User: The target is a cupin domain-containing protein from Bacillota, possibly just one domain of it, and the binder is a nanobody.

Target sequence: MILVHEQNIEAQGTDYELKSLLNGDGVQFGIVRIPVGARIPLHDAGTHEQNEYSYIIKGFLMMQSGETEYRVKAGDATLIPAGESHWCYNDGDEEAFVVWSLVRGFA

Starting nanobody: QLQLQESGPGLVKPSETLSLTCTVSGGSILRNVNAWGWIRQPPGKGLEWIGHIFSNGSKDYEPSLENRVTISVDTSKNQFSLKLSSVTAADTAVYYCARLRFMEGSYHRGQGTLVTVSS

What does the site look like?

Advisor: The target's strands contribute hydrophobic Leu18, Trp100 and Leu102 alongside polar Ser20, Asn23, Gln28 and Glu52. Its loops add Glu10, Gln12, Tyr16, His48, Gln50 and Arg104, among others. All structures and outcomes here are computed predictions, with no lab measurement behind them. Numbering is sequential along each chain rather than by an antibody scheme. Each trial mutates the best design so far, the reference, and is compared with it.

User: The first trial is L30S in CDR1, where the binder's Leu30 has no lasting contact with the target. Is binding predicted to be tighter or looser?

Advisor: Tighter, by prediction, so L30S enters the reference. Ser30 makes no lasting contact either, and the binder's Val33 stops touching target Gln12. The contacts don't explain the gain.

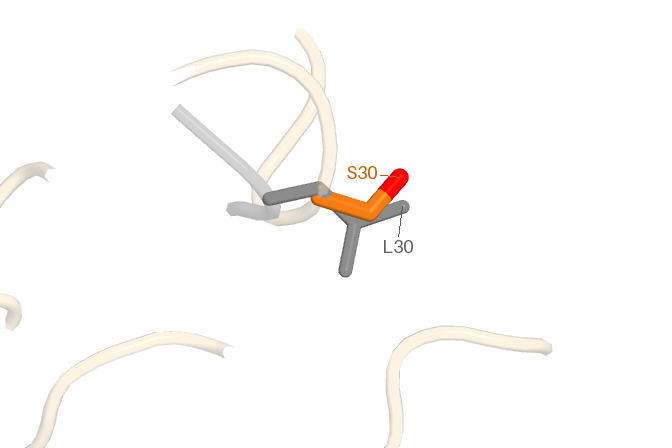
L30S, with the old side chain gray and the new one orange; target residues, blue in close-ups, are too distant to appear here. The close-ups each come from a single predicted structure, whose polar contacts are dashed; some don't hold up in repeat predictions, and the text doesn't count them.

User: In CDR2, Ser58 rests against target Asn23 and hydrogen-bonds to its backbone, while CDR3's Tyr107 grazes target Thr47 and His48. Would you estimate that S58I with Y107F strengthens, weakens or preserves binding?

Advisor: Weakens it greatly, by this estimate, and neither mutation is kept. No reliable complex is predicted. Losing the serine's hydrogen bond may contribute, but the two effects can't be separated.

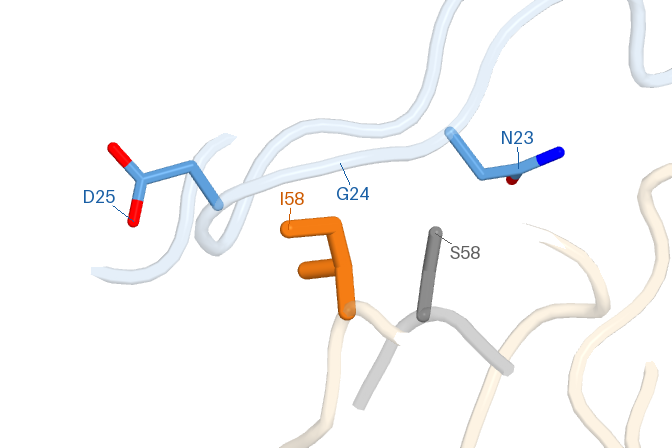
S58I beside target Asn23, Gly24 and Asp25.

User: CDR2's Phe54 lies against target Asn23 and Gln28, and CDR3's Phe102 against target His48, Gln50 and Leu102. Does the variant with F54N and F102W lose predicted affinity?

Advisor: Yes, much predicted affinity is lost, and the reference stays. The binder's placement becomes uncertain. Asparagine removes one ring and tryptophan enlarges the other, so either could spoil the fit.

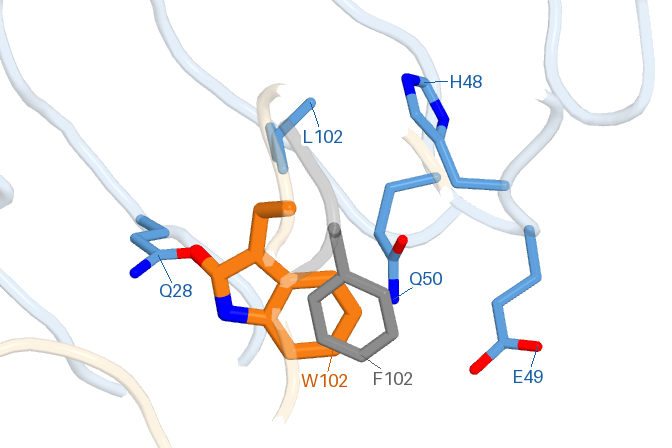
F102W among target Gln28, His48, Gln50 and Leu102.

User: Lys59 in CDR2 only brushes target Asp25, as Arg101 in CDR3 does target Gln12. Tighter or looser modelled binding after K59P and R101N?

Advisor: Tighter in the model, and both are carried forward. Pro59 has no persistent contact, and Asn101 lightly touches target Gln12 and Leu18. Elsewhere, binder Arg31 gains packing against target Glu10, and binder Asn32 gains packing against target Ser20 and a backbone hydrogen bond to Asn23. Binder Glu62 loses its salt bridge to target Arg104. The loops may settle better, though neither mutation can be credited alone.

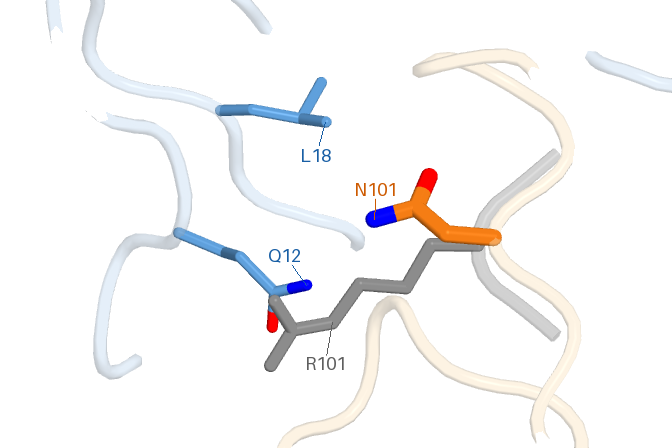
R101N near target Gln12 and Leu18.

User: CDR1's Arg31 touches target Glu10 and Gln12, forming a salt bridge with the glutamate, and binder Phe102 still meets target His48, Gln50 and Leu102. What is your best estimate for R31Y with F102Y?

Advisor: The pair strengthens binding, by this estimate, and joins the reference. Tyr31 lies along target Glu10, Ala11 and Gln12, while Tyr102 keeps the phenylalanine's partners. The salt bridge goes, as does a hydrogen bond from binder Glu104 to target Gln12. Broader packing on that target loop may outweigh the losses, but either tyrosine could be responsible.

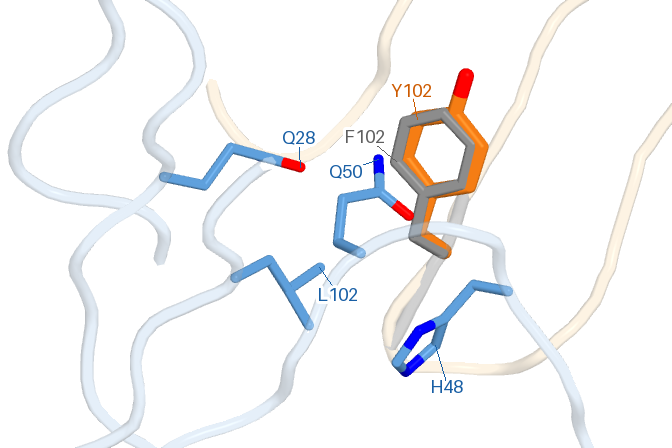
F102Y with target Gln28, His48, Gln50 and Leu102.

User: Binder Phe54 sits against target Asn23 and Gln28, and binder Ser58 now just skims target Asn23 and Gly24. Do F54Y and S58V together cost computed affinity?

Advisor: Yes, computed affinity falls sharply, so both are dropped. There is no dependable structure to inspect. The added hydroxyl or the branched valine might crowd CDR2 against the target.

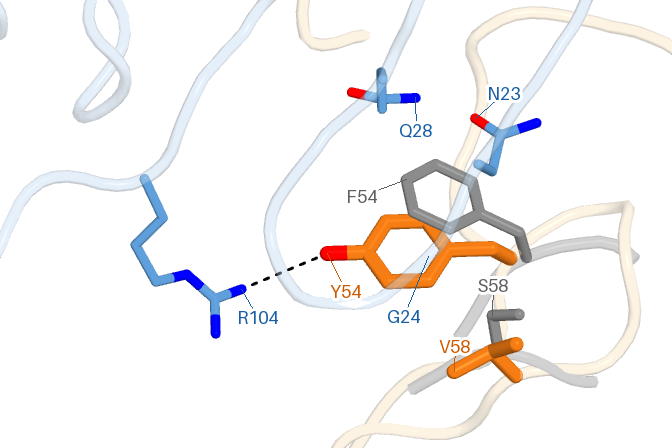
F54Y and S58V near target Asn23, Gly24, Gln28 and Arg104.

User: CDR1's Val33 contacts target Leu18 and Ser20, and its backbone hydrogen-bonds to Gln28. CDR2's Asp60 hydrogen-bonds to the backbone of target Gly26 and forms a salt bridge with Arg104. Is tighter or looser binding expected after V33Y and D60S?

Advisor: Far looser binding is expected, and the reference stands. The model cannot place this variant with confidence. Tyrosine may be too large for valine's space, and serine lacks the charge for the salt bridge.

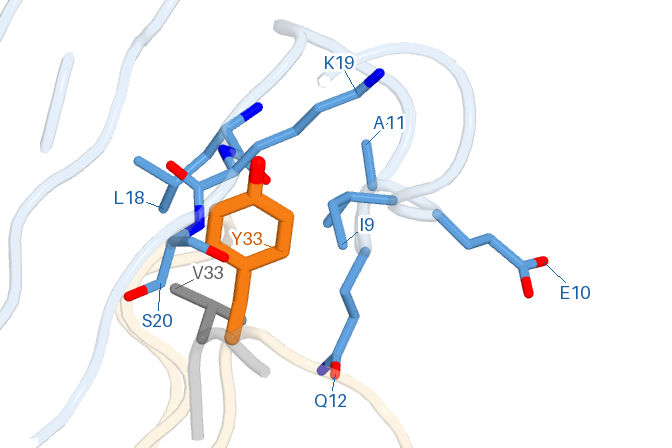
V33Y overlaid on the reference's pose, near target Gln12, Leu18 and Ser20.

User: Y102I alone replaces the binder's ring against target His48, Gln50 and Leu102. Would you estimate that it strengthens, weakens or preserves binding?

Advisor: Weakens it severely, by this estimate, so Tyr102 stays. No convincing complex emerges. Hydrophobicity alone seems insufficient here, perhaps because a flat ring lies against histidine and glutamine better than a branched chain can.

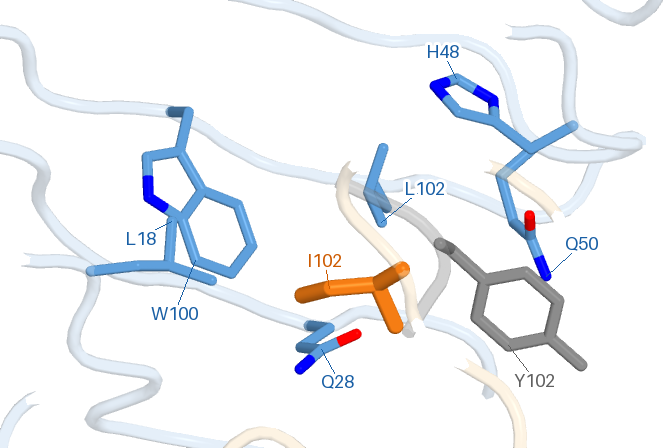
Y102I among target His48, Gln50, Trp100 and Leu102.

User: F54H changes the binder's ring beside target Asn23 and Gln28. It comes with E104F in CDR3, where Glu104 touches target Tyr16 and Leu18 and hydrogen-bonds to the tyrosine. Does this variant lose predicted affinity?

Advisor: Yes, the predicted loss is large, and neither is kept. The binding arrangement is unresolved. Histidine is smaller and more polar than the ring it replaces, and phenylalanine cannot make the glutamate's hydrogen bond, so either could hurt.

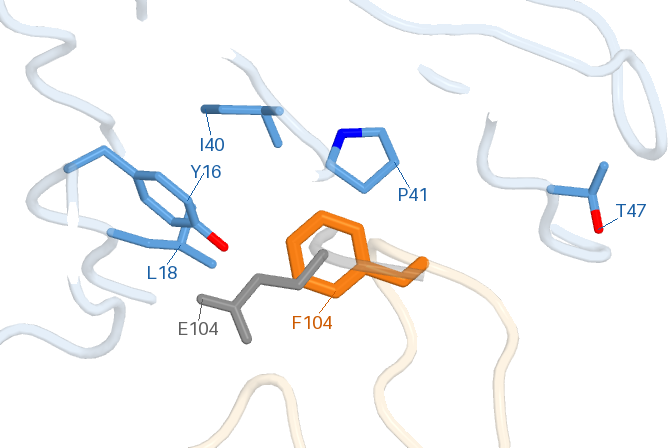
E104F near target Tyr16, Leu18, Ile40 and Pro41.

User: What about F54Y by itself, at that same contact with target Asn23 and Gln28? Tighter or looser in the prediction?

Advisor: Much looser in the prediction, so Phe54 remains. One added hydroxyl is enough to leave the binder without a reliable placement. The ring's tip may have no room or partner for a polar group. This could also account for the earlier result with S58V.

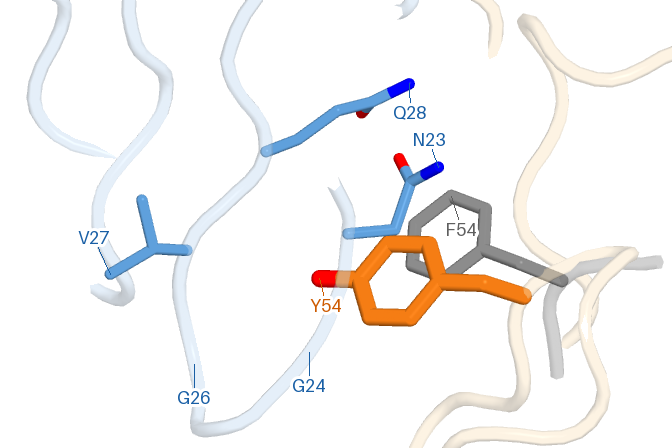
F54Y beside target Asn23, Gly24, Gly26 and Gln28.

User: Back at binder Tyr102, which meets target His48, Gln50 and Leu102, could you estimate whether Y102N strengthens, weakens or preserves binding?

Advisor: Weakens it greatly, by this estimate, and the reference is unchanged. Asn102 still reaches target His48 and Leu102 but loses Gln50. A short amide probably cannot cover the surface that the ring does.

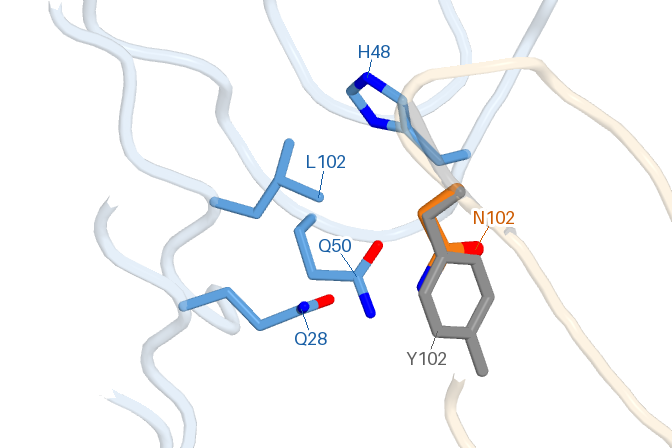
Y102N with target Gln28, His48, Gln50 and Leu102.

User: Binder Tyr31 spans target Glu10, Ala11 and Gln12, while binder Ser58 grazes target Asn23 and Gly24. Does the variant with Y31A and S58L lose modelled affinity?

Advisor: Yes, modelled affinity drops steeply, and both are set aside. Ala31 only brushes target Gln12, and binder Asn32 loses its packing against target Ser20. Binder Leu58 and Phe54 now lean on target Gly24, among other new contacts. These gains may not repay the missing ring, though the leucine could itself be harmful.

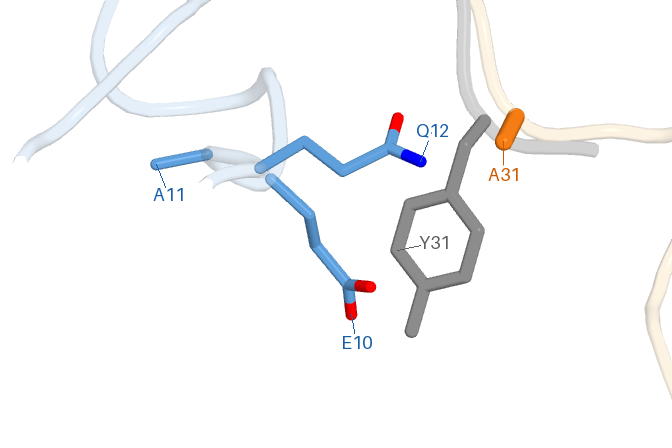
Y31A beside target Glu10, Ala11 and Gln12.

User: Y31H and S58D replace the same two residues, with the same starting contacts. Tighter or looser computed binding?

Advisor: Looser, as computed, though by less than in the previous trial, and the reference holds. His31 touches target Glu10 and hydrogen-bonds to Gln12, but misses Ala11. Asp58 meets target Gly24 and hydrogen-bonds to the backbone of Asp25. Histidine may partly stand in for tyrosine, but the partner mutation differs too.

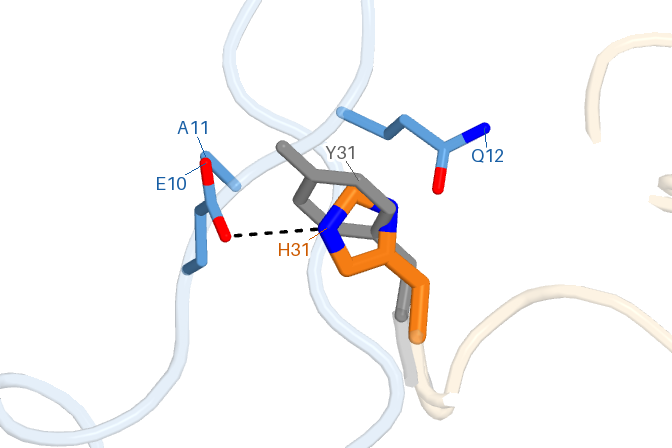
Y31H beside target Glu10, Ala11 and Gln12.

User: Binder Val33 rests on target Leu18 and Ser20, and binder Tyr102 on target His48, Gln50 and Leu102. What is your estimate of binding with V33L and Y102L?

Advisor: Far weaker, by this estimate, so neither is adopted. No trustworthy complex is predicted. That fits a preference for a ring at binder position 102, although the larger side chain at 33 could also interfere.

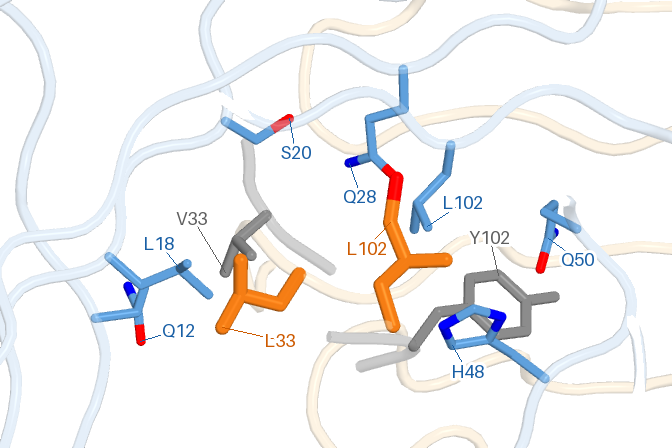
V33L and Y102L with target Leu18, Ser20, His48, Gln50 and Leu102.

User: In CDR3, Arg99 makes slight contact with target Gln12, and Glu104 lies against target Tyr16 and Leu18, hydrogen-bonding to the former. Do R99S and E104V cost predicted affinity?

Advisor: Yes, a large loss is predicted, and the reference stays. Ser99 has no stable contact. Val104 touches target Tyr16 but loses the hydrogen bond and Leu18. Binder Tyr31 also loses target Ala11, and binder Asn34 its hydrogen bond to target Gln12. Valine plausibly lacks the reach and polarity needed, but R99S may contribute.

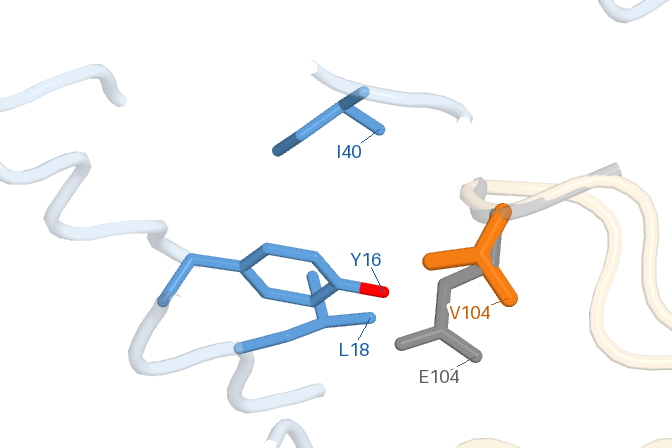
E104V near target Tyr16, Leu18 and Ile40.

User: Binder Asp60 holds the hydrogen bond to target Gly26 and the salt bridge to Arg104. Is D60Y expected to bind tighter or looser?

Advisor: Much looser, by prediction, so Asp60 is retained. The model finds no dependable arrangement. Tyrosine removes the negative charge and adds bulk, and either could disrupt this polar contact.

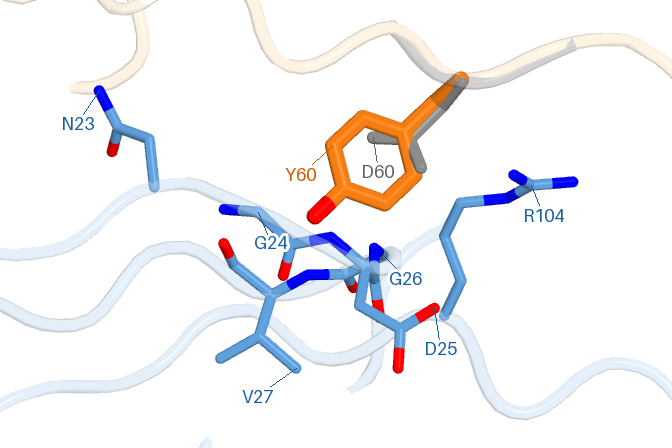
D60Y overlaid on the reference's pose, near target Asp25, Gly26 and Arg104.

User: Which design ranks highest overall?

Advisor: The one carrying L30S, R31Y, K59P, R101N and F102Y. It ranks far above the start, and its interface is predicted with confidence.

Final sequence: QLQLQESGPGLVKPSETLSLTCTVSGGSISYNVNAWGWIRQPPGKGLEWIGHIFSNGSPDYEPSLENRVTISVDTSKNQFSLKLSSVTAADTAVYYCARLNYMEGSYHRGQGTLVTVSS

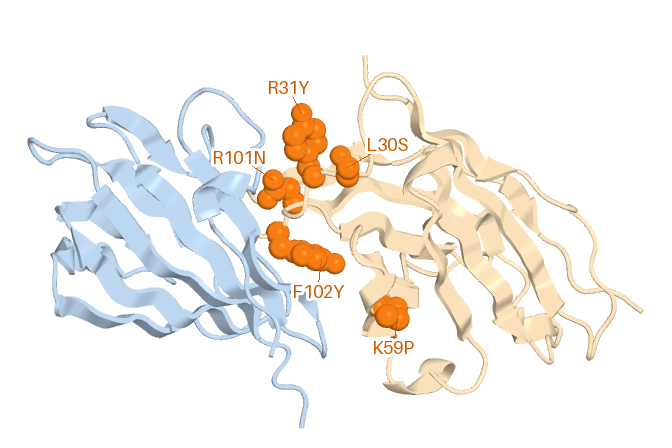
The whole final complex, with the target pale blue, the binder pale orange and side chains that differ from the start as orange spheres.

User: What does this target want from a binder?

Advisor: Single mutations give the clearest evidence. At binder position 54, the predictions favor phenylalanine against target Asn23 and Gln28, with even tyrosine disfavored. At 102 they favor tyrosine or phenylalanine against target His48, Gln50 and Leu102, over isoleucine or asparagine. At 60 they favor aspartate, paired with target Arg104, over a bulky neutral ring.

Paired mutations suggest, less firmly, tyrosine at binder position 31 along target Glu10 to Gln12, a compact valine at 33, and glutamate at 104 to hydrogen-bond with target Tyr16. Every replacement of binder Ser58 ranks lower, but none is tested alone. Binder Met103 contacts target Leu18, Glu52, Trp100 and Leu102, while binder Asn32, Asn34, Trp49, Asn56 and Tyr61 add hydrogen bonds or packing, though no trial varies them.

Overall, the predictions leave room for change at binder positions with little contact, such as 30, 59 and 101. They favor avoiding a polar addition to the ring at 54, loss of the ring at 102, and replacement of the acids at 60 and probably 104.